User: The target is RNA polymerase subunit sigma from Acidobacteriota, possibly just one domain of it.

Target sequence: MVAYQRGDTEAFGTLYAVLRGALTGYLRVLARDAAVADDLLQETFLQIHRARHTFQPPRPVRPWVYAIARNVFLMQRRAAYRRGRHETIADETMPDVPVPPEVESLGDRESVRNALAKLPEGRREPLVLHHVLGMSFKEVGAVLGISEGAAKVRAHRALAELREAMGVAGDRV

Starting binder: MSEEEKEKRKKFKEDAKIDKKIIRELHAQFLIEEGGFKKSDFVLVEDKDDYTPTIVDKADLEDFLKDNPNVEVIEEELDR

Computed backbone of the complex, before any changes:
């Protein structure tokens, strides 16, 4: 990361190779659509490049890049919401998260990804950032702009919700 | 140990079995299949009190353990 901050072009390629997989996974959690997530990934690396001088070594790189990815997603969601309002005459409260349709049961017991997508965004992110991506709850709180305690509670609740959904799917003794 | 304490530990262990399956599957889909990482790059850690599992990149493990002192490594590789 330090070489990248100094404008080393080869360092960008190395950083991209190391971070692309984890950022792709996180952005797919946020966007729920692979094509949208791929577009957001490209924008995320552009924003990492533009913000590279704000990174403060020896701080962990992953929390910083996940925060950038989340901001890219939120900006894109805001832009999409404004474009989608041009036909609406009535004053409506702007939702902070799109509500997906209830389309599928957990009949496909290996569809943990589908169960994850049904969770509120505020519970999905702490669960994935901590339990799947290996960030501390302190770091998750910094990324999400919430306390460490709130991150822990939300992640625990999200796991419990997925556990209940998977237990109903009946993959057990 | 009291009967109540035995039942609480049993529930945590049962929950942890399911939680491990959930986080392994999410990790496999998001990082292994889509991200190009290898399972051998990761460890599984567990909370000593409630058995809550977490998958951690070996490269980050030392820092993770500093931030989470009640956690111990239970699998040094994620292979089944």

Advisor: Every structure and binding effect discussed here is computed rather than measured.

User: Round 1 is L31P/E34I, in the binder's first helix. L31 packs against target L133, and E34 forms salt bridges with target R28 and R113. I only have budget for variants that improve binding. Does this qualify?

Advisor: It doesn't; predicted binding falls sharply, and no reliable complex emerges. Proline probably disrupts the helix, and isoleucine cannot pair with arginine, but the two effects can't be separated. The starting design remains the reference, the best so far.

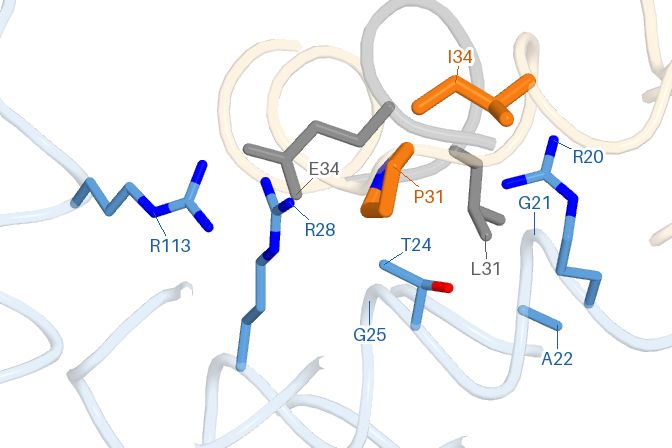
L31P/E34I laid onto the reference pose near target R28 and R113, with old side chains gray, new ones orange and target residues blue. Throughout, dashed lines are the polar contacts of just the one model drawn; some don't hold up in repeat predictions, and the text doesn't count them.

User: Round 2 is L26A/D60Y. Binder L26 sits against target V112, L116 and V132, while D60, in a loop, pairs with target R62. Does this impair binding?

Advisor: Yes, predicted binding is impaired. A26 hardly reaches those residues, Y60 packs against R62 without the salt bridge, and the binder loses contacts with target R113. Alanine may leave the hydrophobic patch underfilled, though either mutation could contribute.

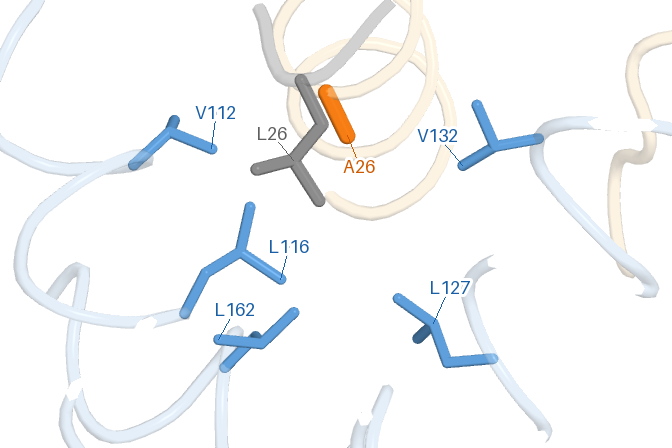
L26A beside target V112, L116 and V132.

User: In round 3, binder D15 has a salt bridge to target R163, and I55, on a strand, hydrogen-bonds backbone to backbone with target H131. What is the net effect of D15Y/I55V?

Advisor: No net effect is predicted, so the reference stays. Y15 still packs against R163, and V55 keeps the backbone bond and adds one to target G134. Valine suits strands, which probably helps preserve the pairing.

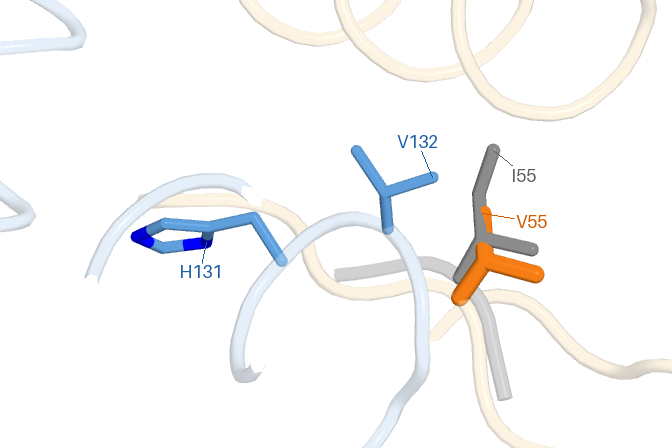
I55V beside target H131 and V132.

User: Round 4 is F30S/P53N. Binder F30 lies against target R28, V29, R113 and L116, and P53's backbone bonds to target H131. Would this variant bind any differently?

Advisor: Yes, far more weakly by prediction, with no dependable pose. Serine gives up a large hydrophobic surface, and losing proline may loosen the strand. Either could be responsible.

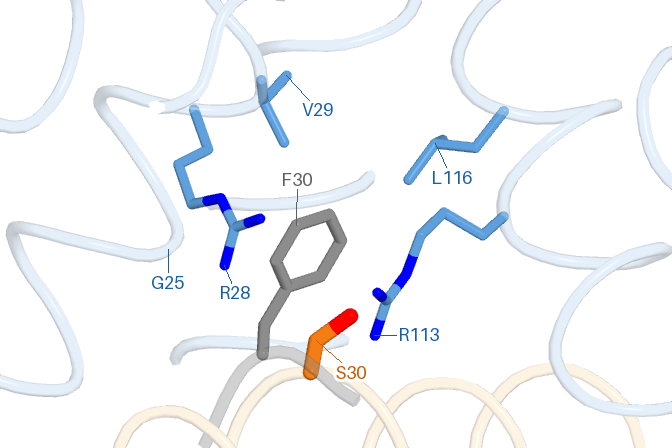
F30S among target R28, V29, R113 and L116.

User: Round 5 is D15Y/E34G, changing the binder's partners for target R163 and for R28 and R113. Could it cost some grip?

Advisor: No, the predicted grip stays about as before, and the reference is unchanged. Y15 rests against R163, while G34 only grazes target R20. These salt bridges appear dispensable, which makes the proline the likelier problem in round 1.

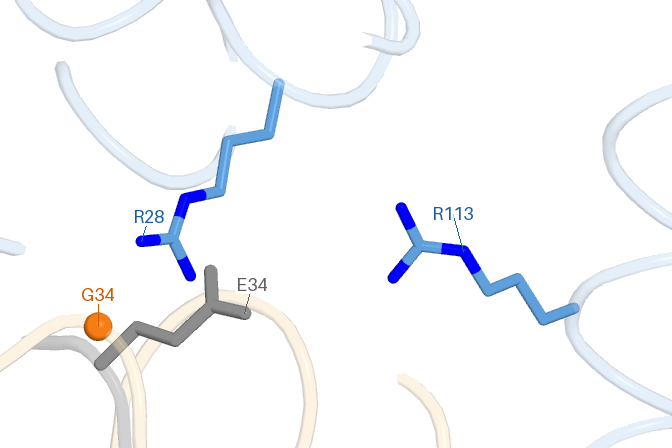
E34G near target R28 and R113.

User: Round 6 is I18R/Q29Y. Binder I18 packs against target R163, and Q29 only brushes target E110 and R113. Does it earn a place in my budget?

Advisor: It doesn't; predicted binding goes down. R18 still touches R163, putting like charges together. Y29 settles against R113, which loses its contacts with binder F30 and E34. Charge repulsion and crowding by tyrosine are both plausible.

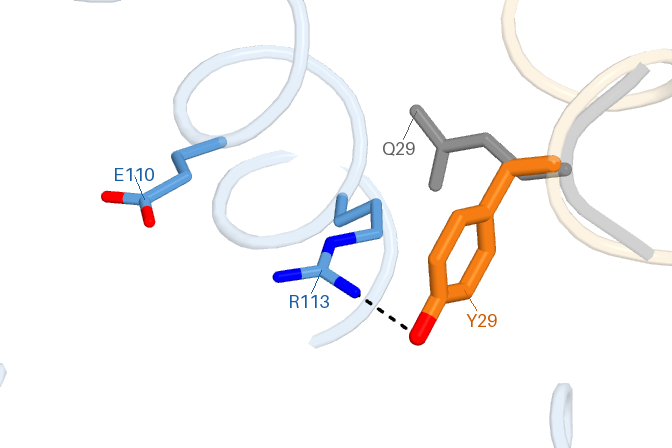
Q29Y beside target E110 and R113.

User: Round 7 is D19N/F30H. Binder D19 touches target L159 and pairs with R163, while F30 covers the patch around target V29 and L116. Is binding impaired?

Advisor: Yes, severely in the prediction, which finds no convincing pose. Histidine keeps a ring but is more polar, probably a poor fit for that patch. Asparagine also removes the charge facing R163, so the blame can't be assigned.

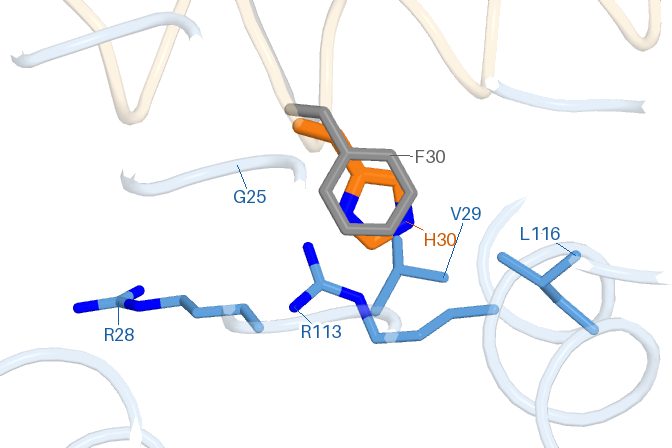
F30H among target R28, V29, R113 and L116.

User: In round 8, binder I55 has its backbone bond to target H131, and loop residue N68 barely reaches target H130 and S136. What does I55G/N68Q do overall?

Advisor: It gives a predicted net loss. G55 keeps the bond and Q68 grazes S136, but binder D67 loses its packing against S136, and contacts with target R113 go too. Glycine may make the strand too flexible, where valine did not, though its effect isn't isolated.

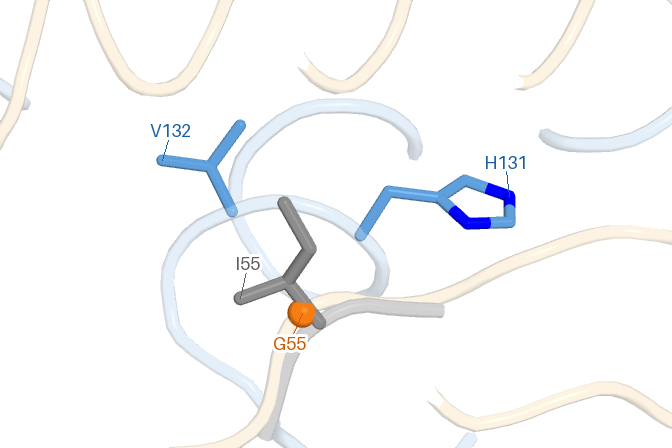
I55G beside target H131 and V132.

User: Round 9 is T52S/D60Y. Binder T52, on the strand, lightly touches target H131 and L159, and D60 pairs with target R62. Would binding be any different?

Advisor: Yes, it is predicted to be stronger, and T52S/D60Y joins the reference. S52 just brushes H131, and Y60 packs against R62, although binder D57 also loses its salt bridge there. An aromatic ring can lie favorably along arginine, but serine may share the credit. This also points to L26A as the liability in round 2.

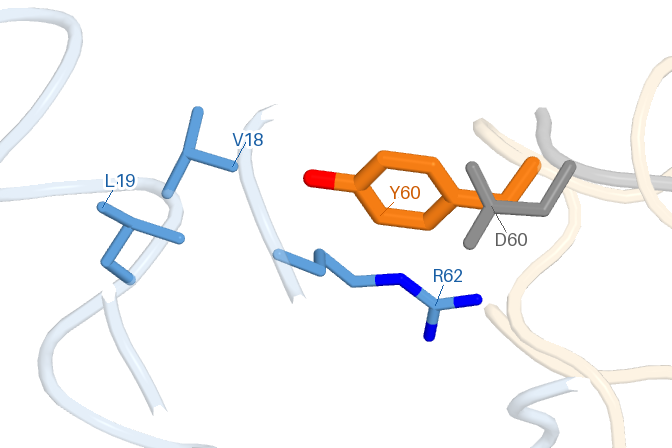
D60Y near target V18, L19 and R62.

User: Round 10 is D15N/F30I. Binder D15 pairs with target R163, and F30 now rests on target G25, V29 and L116. Could this loosen the grip?

Advisor: No, the predicted grip tightens, and both mutations carry forward. N15 packs against R163 without the salt bridge, and I30 against G25 and V29. Isoleucine stays hydrophobic, unlike serine or histidine, and may fit more comfortably than phenylalanine. The contacts alone don't explain the gain.

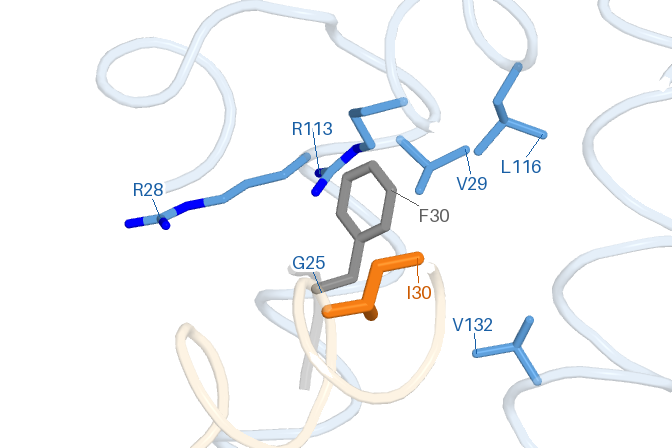
F30I among target G25, V29, L116 and V132.

User: Round 11 is H27S/D67Q. Binder H27 grazes target V132. D67, in the second helix, hydrogen-bonds to target S136 and sits near the like-charged E139. Does it qualify for my budget?

Advisor: It doesn't; predicted binding drops steeply, leaving no trustworthy pose. Glutamine removes the like-charge pairing but may be too long for the bond to S136, and serine may leave a gap beside V132. The cause remains unresolved.

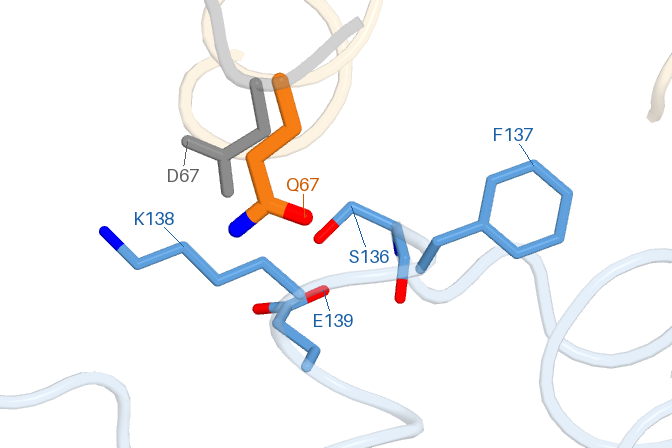
D67Q laid onto the reference pose near target S136 and E139.

User: Round 12 is N15H/L26K. Binder N15 touches target R163, and L26 nestles among target V112, R113, L116 and V132. Does this harm binding?

Advisor: Yes, the predicted harm is large, and no reliable complex forms. Lysine would put a positive charge into a hydrophobic patch beside an arginine. That seems the likelier cause, since position 15 has accepted several side chains.

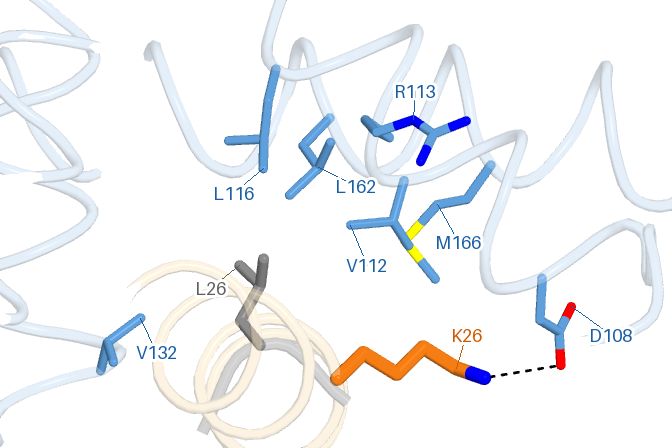
L26K among target V112, R113, L116 and V132.

User: Round 13 changes two binder loop residues. N68 skims target S136 and F137, and D79 has no lasting target contact. What is the net effect of N68S/D79S?

Advisor: A net gain in predicted binding, making this the new reference. S68 barely meets S136, and S79 still has no steady partner, so the contacts offer no explanation.

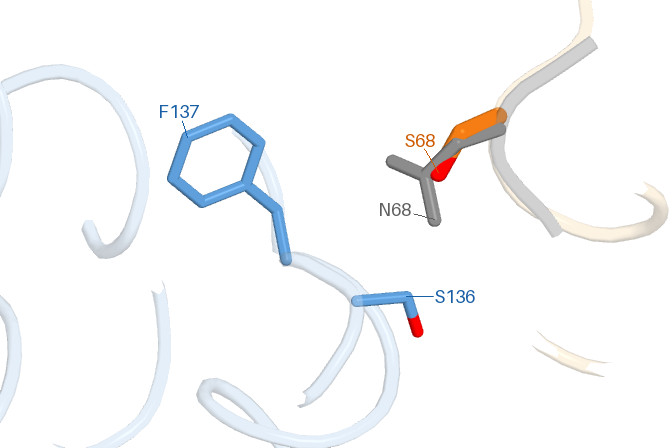
N68S near target S136 and F137.

User: Round 14 is K21E/Q29I. Binder K21 has no steady target contact, and Q29 now hydrogen-bonds to the backbone of target R109. Would this bind differently?

Advisor: No, essentially no differently in the prediction, so it isn't kept. E21 also lacks a steady partner, I29 packs against target R109 and R113, and binder E33 gains a salt bridge to R113. These contacts may offset the lost hydrogen bond.

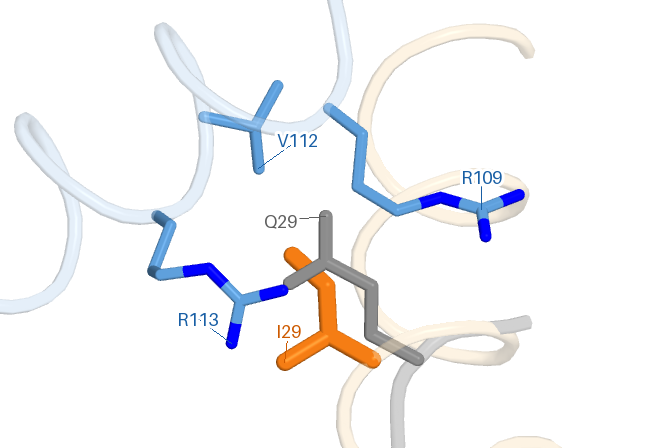
Q29I beside target R109, V112 and R113.

User: Round 15 is S52V/V56P, both on the binder's strand. S52 lightly touches target H131 and H156, and V56 grazes target G134. Could it cost grip?

Advisor: Yes, the predicted grip loosens greatly, with no credible pose. Proline lacks a backbone NH and may distort the strand beside I55, which pairs with the target. Valine's part can't be excluded.

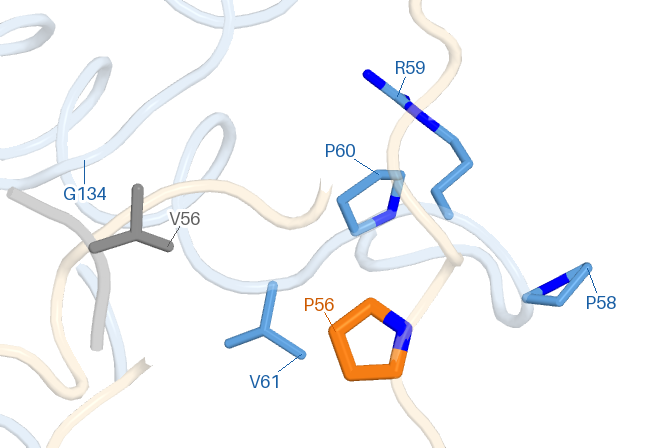
V56P laid onto the reference pose near target P60, V61 and G134.

User: Round 16 is E25D/E34N. Binder E25 packs against target V112, and E34 forms a salt bridge with target R28. Is this worth my budget?

Advisor: It isn't; predicted binding is flat, and the reference holds. D25 touches target R109 instead, and N34 hydrogen-bonds to R28. A neutral polar group seems to serve about as well there.

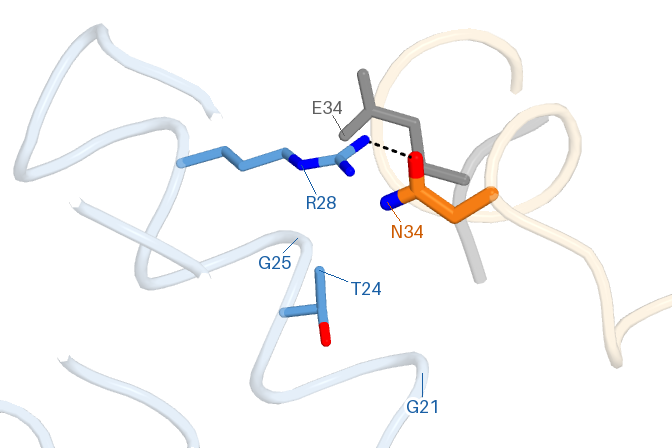
E34N near target G25 and R28.

User: Round 17 is K13R/E34N. Binder K13 makes no steady target contact, and E34 pairs with target R28. Is binding impaired?

Advisor: No; predicted binding is left intact but no better, so the reference stands. R13 finds no steady partner, while N34 bonds to and packs against R28, again suggesting the charge is optional.

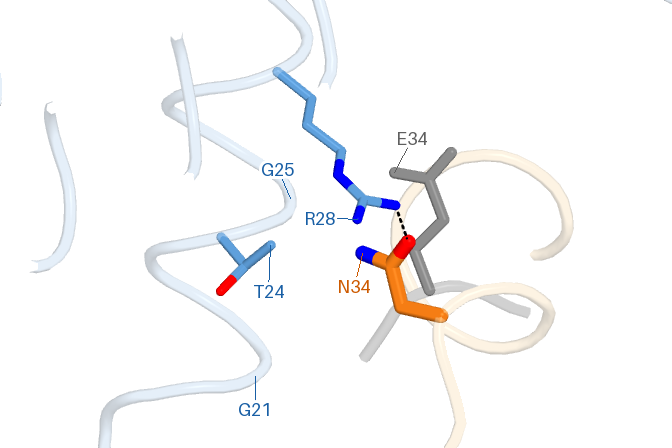
E34N with target G21, T24, G25 and R28.

User: Which design is best overall, and what does this target want?

Advisor: The round 13 design, carrying D15N/F30I/T52S/D60Y/N68S/D79S, has a confidently modelled interface and is predicted to bind far better than the start.

Final binder: MSEEEKEKRKKFKENAKIDKKIIRELHAQILIEEGGFKKSDFVLVEDKDDYSPTIVDKAYLEDFLKDSPNVEVIEEELSR

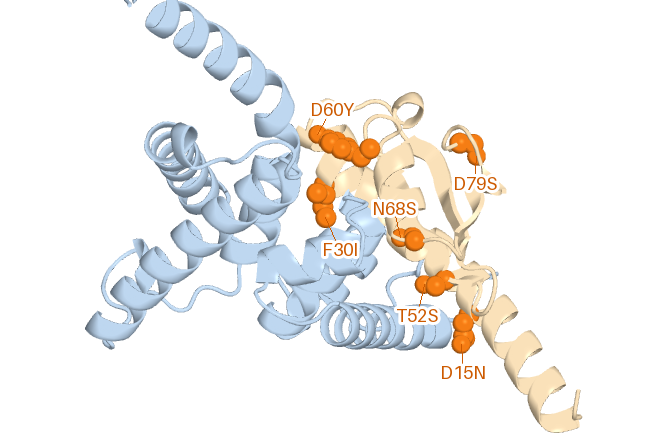
The whole final complex, with the target pale blue, the binder pale orange and side chains that differ from the start as orange spheres.

The predictions favor a hydrophobic face on the binder's first helix: I18 and I22 against target R163, L26 against target V112, L116 and V132, I30 against target G25 and V29, and L31 against target A22 and L133. They also favor an intact strand at binder positions 53 to 55, bonded to target H130, H131 and G134, with isoleucine or valine at 55.

Around that core, the best design has binder D19 paired with target R163, Y60 against target R62, F64 against target H130 and M135, H27 by target V132, and D67 bonded to target S136. Acidic side chains at binder positions 15, 34 and 60 appear optional.

Because mutations came in pairs, individual causes remain inferences. The predictions argue against small or polar residues at binder positions 26 and 30, proline at 31 or 56, and, less clearly, glycine at 55 or a positive charge facing target R163.